# Tuning a minibinder against a peptidyl-carrier protein

The target is a peptidyl-carrier protein from an actinomycete nonribosomal peptide synthetase: MTDQSRADRTTVVAVVEEIWRDVLDVPSGYEDATFIELNGQSITAVLIVNRIEEELGVVVDIGELFEDPRLDQFIEHVARLSRESLADR

The starting design is a 91-residue minibinder: SRRVFERLVEAFIIYLRETLGQEIDLEDVSEQVENLSEYGEEYRDDEAVDEAMEAVEEFFEEIENGEIPLDEETQEELAALLEELLAALRA

Predicted starting complex, target first:
Amino acid sequence: MTDQSRADRTTVVAVVEEIWRDVLDVPSGYEDATFIELNGQSITAVLIVNRIEEELGVVVDIGELFEDPRLDQFIEHVARLSRESLADR
Amino acid sequence: SRRVFERLVEAFIIYLRETLGQEIDLEDVSEQVENLSEYGEEYRDDEAVDEAMEAVEEFFEEIENGEIPLDEETQEELAALLEELLAALRA
Repeated sequence: MTDQSRADRTTVVAVVEEIWRDVLDVPSGYEDATFIELNGQSITAVLIVNRIEEELGVVVDIGELFEDPRLDQFIEHVARLSRESLADR
Repeated sequence: SRRVFERLVEAFIIYLRETLGQEIDLEDVSEQVENLSEYGEEYRDDEAVDEAMEAVEEFFEEIENGEIPLDEETQEELAALLEELLAALRA
């Protein structure tokens, strides 16, 4: 299991990508699609955010997904929150 | 978990507020009520949560049965009932 208190960027990228693909049922090659384009809904947003907190210890505001990000934009946001969380401890 | 349930309530309130004045699909609202019922079942041993959830379910049933319309006024009432549920979860 990954050390939840000190997740680095490589871990954040891998974990968030896996969660996003699994929850949204994303086919290979759809890296540029946005949350809404992938048929993102309230339940999928909640499941993504919940799994991120469980696996990375990062608390993400569910409203970030409703702003309709691409995966790369969402990963950058989570990575930033992860760095800020460590700084605030 | 209780945190998932709380997040679903928040998401539903956001949905209702962002869609005020728009035509929305009854099925989308129904799905969200069903998700709340499913994820909230285990927290209804708390009387305040049970009563608030029951109010949401009973009000939505009137919309679903066609007794009252799905419109801006009923969306606002549904959101108010969900705020009470959220308050009960946070008490």

The site is largely helical. The target's Ile43, Val46, Val49 and Phe66 offer a hydrophobic surface, with polar Asn50 and acidic Glu53 toward one end, and the binder meets it mainly through its first helix.

All structures and changes in binding described here come from computation, not experiment. Each mutation is made on the working design, meaning the best so far, and compared with it.

## Design 1: R3K

With R3K, predicted binding is weaker. The binder's Arg3, in the first helix, lies against the target's Glu53 and forms a salt bridge with it, whereas the lysine variant cannot be placed reliably on the target. Lysine keeps the positive charge, so arginine's longer reach or broad guanidinium group may matter. Arg3 stays.

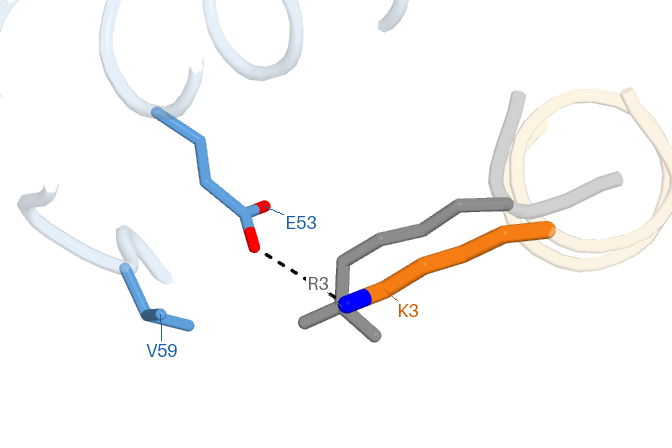
R3K beside the target's Glu53 and Val59, with the old side chain in gray, the new one in orange and target residues in blue. Each close-up shows one of several predicted models, with close polar atoms joined by dashes; the description keeps to bonds found in a majority of the models.

## Design 2: S1P

S1P is expected to hurt. Ser1, at the binder's N-terminus, only grazes the target's Asn50, and the proline variant's position is uncertain. Proline restricts the backbone and might disturb the start of the helix, but so faint a contact explains little. Serine is kept.

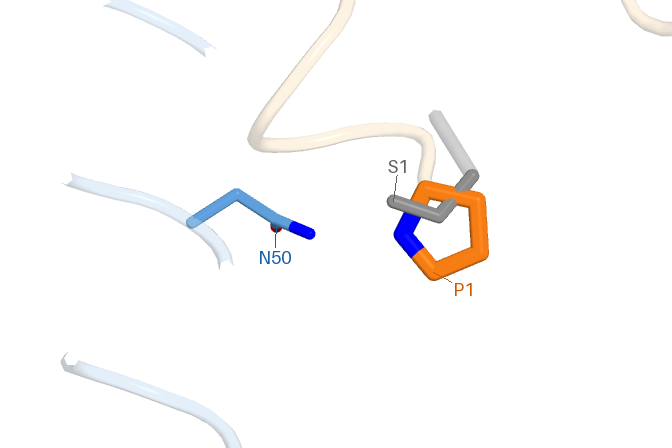
S1P near the target's Asn50, with the variant overlaid on the earlier design's pose.

## Design 3: L8V

The L8V variant is inferior by the score. Leu8, on the binder's first helix, nestles against the target's Ile43 and Val46, and with valine no dependable binding arrangement emerges. Valine is shorter and less comfortable in a helix, so it probably fills this hydrophobic spot less well. The working design is unchanged.

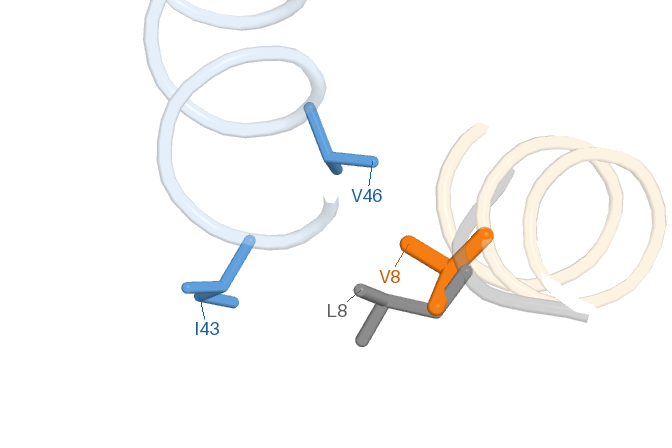
L8V with the target's Ile43 and Val46, the variant superimposed on the earlier pose.

## Design 4: E23D

E23D leaves predicted binding about the same. Glu23 sits in a binder loop with no lasting contact with the target, so shortening it while keeping its charge plausibly matters little, although the variant's placement is uncertain. Glu23 remains.

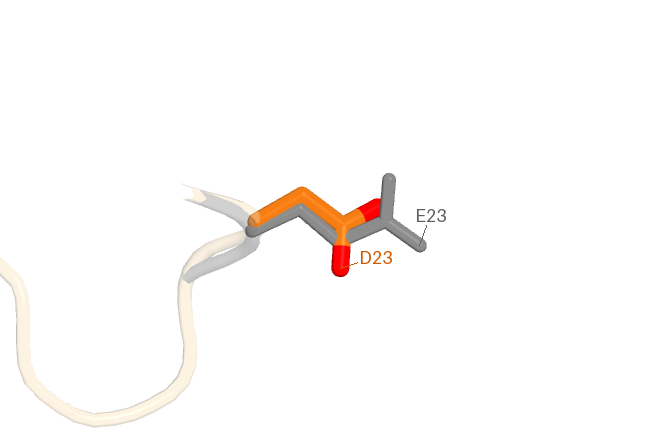
E23D overlaid on the earlier pose, with no target residue close enough to draw.

## Design 5: L8F

Predicted binding weakens with L8F. Leucine's fit against the target's Ile43 and Val46 gives way to a complex that cannot be modelled with confidence. Since both a smaller and a larger hydrophobic residue fare worse, shape seems to count as well as greasiness. Leucine holds its place.

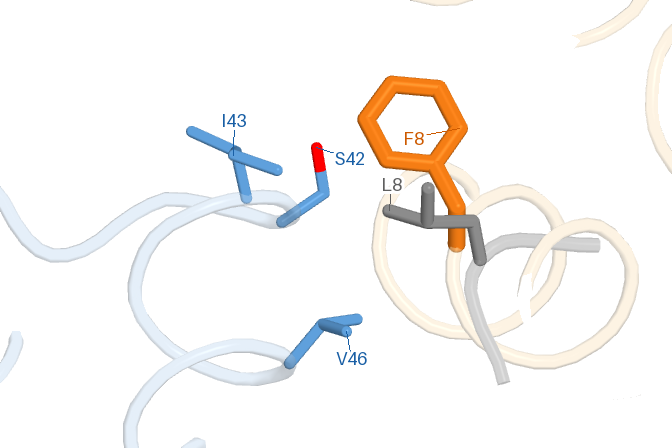
L8F next to the target's Ser42, Ile43 and Val46.

## Design 6: V4T

V4T is expected to help. Val4, in the binder's first helix, rests on the target's Val46 and Asn50. Threonine is similar in shape but carries a hydroxyl, and it hydrogen-bonds to Asn50, a likely source of the gain.

Other contacts shift too. The binder's Leu8 reaches the target's Ser42, Ile14 meets Phe66, and Glu10 comes close to the like-charged Asp61. Meanwhile, Arg3 loses its packing against Glu53, and Arg7 its packing against Val46. The V4T variant becomes the working design.

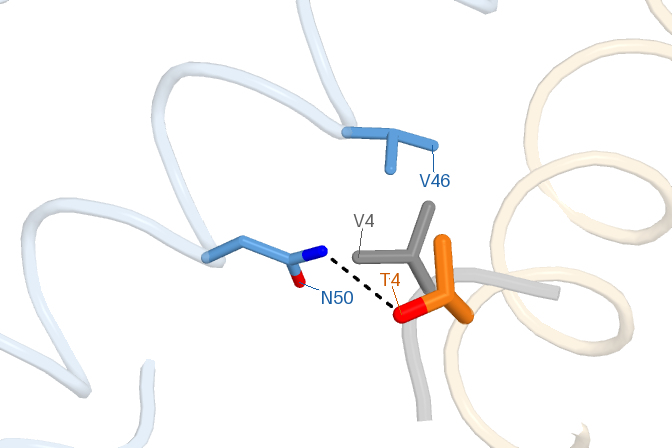
V4T alongside the target's Val46 and Asn50.

## Design 7: F12Y

F12Y makes predicted binding much weaker. Phe12, in the first helix, merely brushes the target's Ser42, and the tyrosine variant has no trustworthy placement. That contact hardly explains so large a drop; perhaps the added hydroxyl upsets the binder's own packing. Phenylalanine stays.

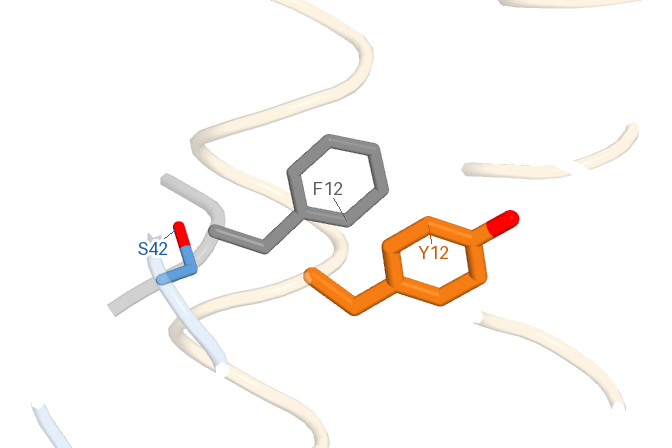
F12Y near the target's Ser42.

## Design 8: E10L

By the score, E10L is far inferior. The binder's Glu10 leans on the target's Ile62 while sitting near the negative Asp61. Leucine would seem to remove a repulsion and suit Ile62, yet the complex becomes uncertain. The contacts do not account for this, and Glu10 is retained.

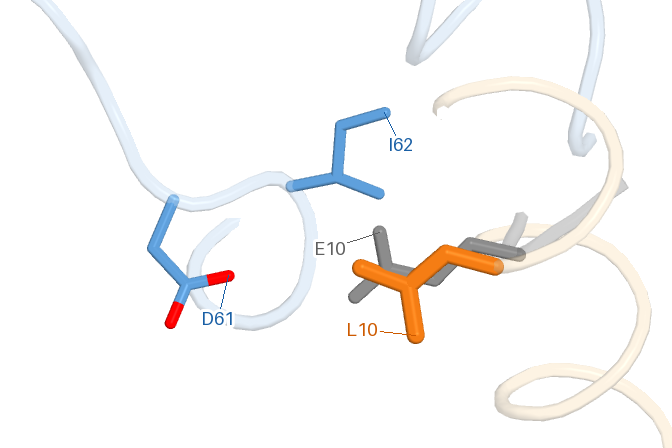
E10L beside the target's Asp61 and Ile62.

## Design 9: E18Q

E18Q is expected to hurt binding. Position 18, farther along the first helix, only skims the target's Phe66 as either glutamate or glutamine. The binder's Arg7 regains contact with the target's Val46, and Glu10 is no longer close to Asp61. Both shifts look favorable, so the loss is unexplained. The mutation is dropped.

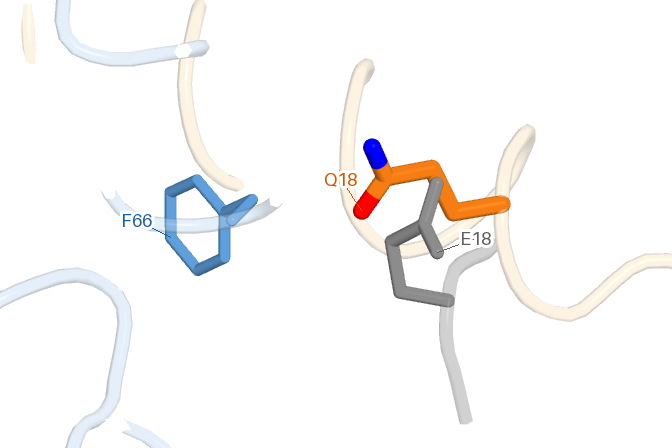
E18Q near the target's Phe66.

## Design 10: E18A

With E18A, predicted binding is much stronger. Alanine, like glutamate, has only a glancing contact with the target's Phe66, and the binder's Ala11 actually loses its contact with that ring. The contacts thus offer no clear cause. Given the glutamine result, removing the charge seems insufficient; alanine's small size or strong preference for helices may be what helps. The working design is now V4T/E18A.

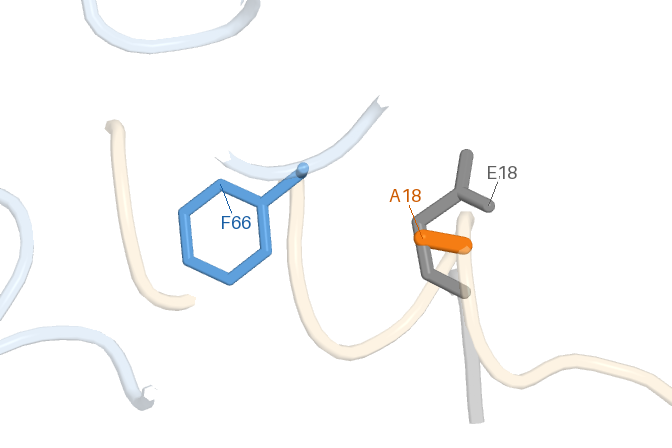
E18A with the target's Phe66.

## Design 11: L8Y

The L8Y variant is far inferior by the score. Tyrosine touches the same target residues as leucine: Ser42, Ile43 and Val46. However, Gln32, on the binder's second helix, loses its contact with the target's Gln41 and its hydrogen bond to the backbone of Ser42. The larger ring may nudge that helix away. With valine and phenylalanine also faring worse, leucine appears the best fit, and it stays.

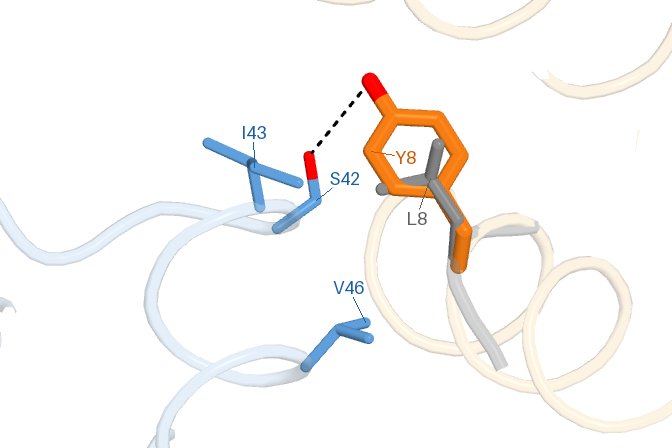
L8Y against the target's Ser42, Ile43 and Val46.

## Design 12: A11E

A11E is expected to hurt badly. The binder's Ala11 tucks against the target's Ser42 and Ile62, while the glutamate variant finds no convincing position. There is probably too little room for a longer side chain, and burying a charge would add to the cost. Alanine is kept.

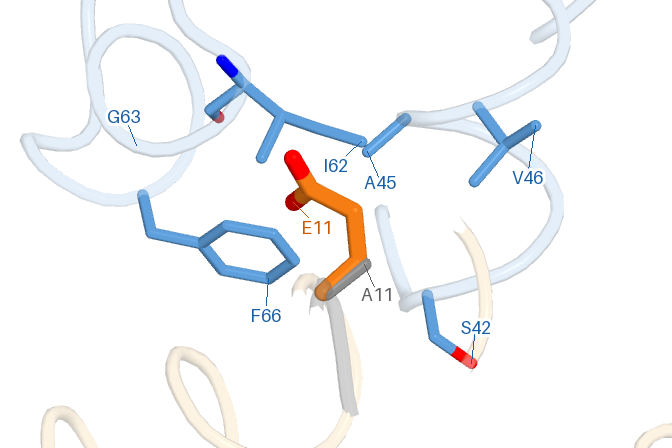
A11E among the target's Ser42, Ala45, Val46, Ile62, Gly63 and Phe66, with the variant overlaid on the earlier pose.

## Design 13: R7A

Predicted binding falls sharply with R7A. In the working design, Arg7 lies along the target's Val46, hydrogen-bonds to Asn50 and forms a salt bridge with Glu53. Alanine makes only faint contact with Val46 and Ile62, and the binder's Thr4 also loses its hydrogen bond to Asn50. Arginine's long stem and charged tip seem to match this boundary between hydrophobic and polar surface, and may steady its neighbor. Arg7 remains.

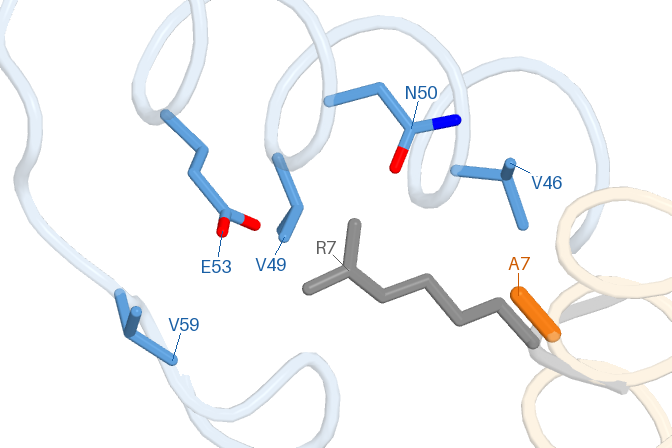
R7A facing the target's Val46, Val49, Asn50, Glu53 and Val59.

## Design 14: I14Y

I14Y is superior by the score. Ile14, in the first helix, sits against the target's Gly63 and Phe66, and tyrosine keeps both while adding Ile62. Glycine has no side chain, which may leave room for a flat ring between its hydrophobic neighbors. The binder's Ala11 and Ala18 also settle against Phe66, and Asp28 meets the target's Gln41. The working design becomes V4T/I14Y/E18A.

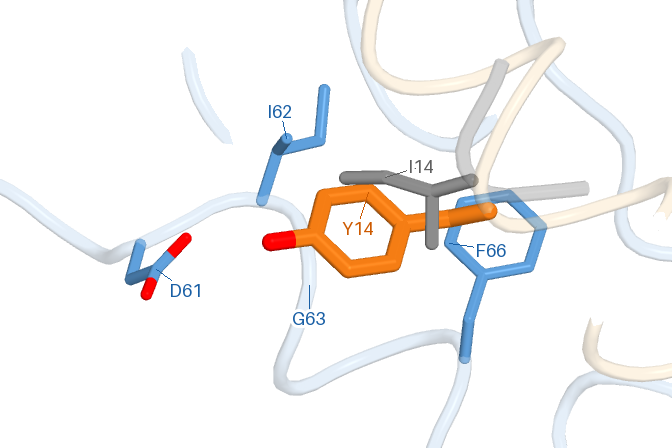
I14Y with the target's Asp61, Ile62, Gly63 and Phe66.

## Design 15: A11Y

A11Y gives much weaker predicted binding. The binder's Ala11 is now surrounded by the target's Ser42, Ile62 and Phe66, and with tyrosine the complex cannot be reliably modelled. Both an acidic and an aromatic replacement do poorly, which points to lack of space as the shared problem. Ala11 stays.

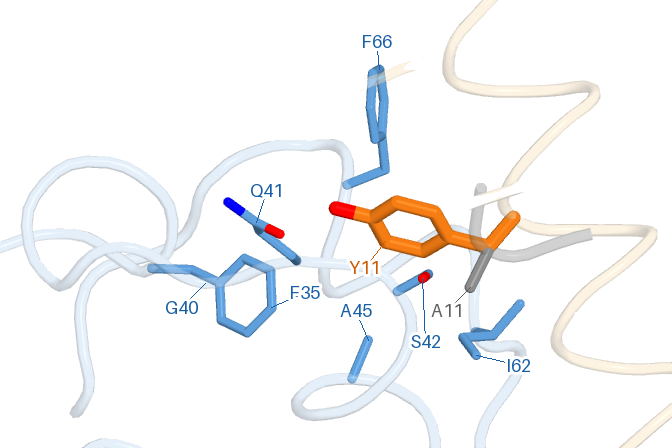
A11Y among the target's Phe35, Gly40, Gln41, Ser42, Ala45, Ile62 and Phe66.

## Design 16: N35D

N35D is expected to make little difference. Position 35, in the binder's second helix, just brushes the target's Ile43 as either asparagine or aspartate. A new charge is apparently tolerated at this fringe, but the working design keeps asparagine.

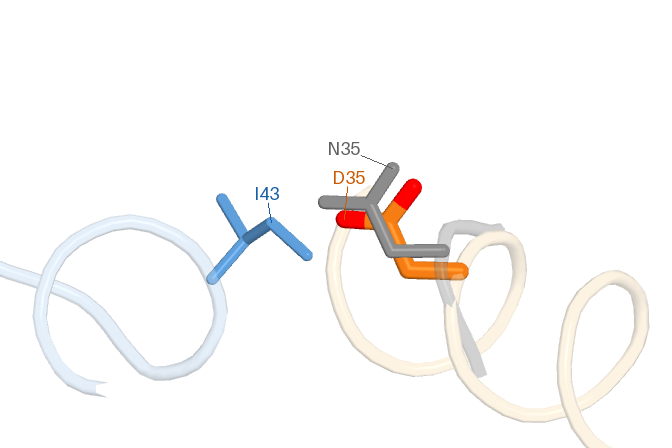
N35D near the target's Ile43.

## What this target wants from a binder

The best design overall is V4T/I14Y/E18A, with a confidently modelled interface and much stronger predicted binding than the start: SRRTFERLVEAFIYYLRATLGQEIDLEDVSEQVENLSEYGEEYRDDEAVDEAMEAVEEFFEEIENGEIPLDEETQEELAALLEELLAALRA

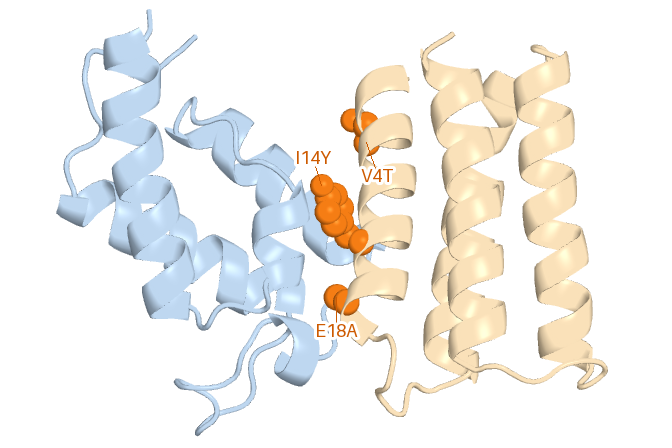
The whole final complex, with the target in pale blue, the binder in pale orange and side chains that differ from the start as orange spheres.

The binder's first helix carries most of the interface. At its polar end, the predictions favor arginines at positions 3 and 7 to pair with the target's Glu53, and threonine at 4 to join Arg7 in hydrogen-bonding to Asn50. In the middle, they favor leucine at 8 against Ser42, Ile43 and Val46, and a small alanine at 11. Farther along, they favor tyrosine at 14 over Ile62, Gly63 and Phe66, and alanine at 18.

The binder's Tyr15 also touches the target's Gln41 and Phe66. From the second helix, Asp28 hydrogen-bonds to Gln41, Gln32 hydrogen-bonds to Ser42, and Tyr39 rests on Ile43, though none of these four binder positions was varied.

The predictions argue against shortening either arginine, putting valine or an aromatic ring at 8, or enlarging position 11. For less clear reasons, they also disfavor proline at 1, leucine at 10, tyrosine at 12 and glutamine at 18.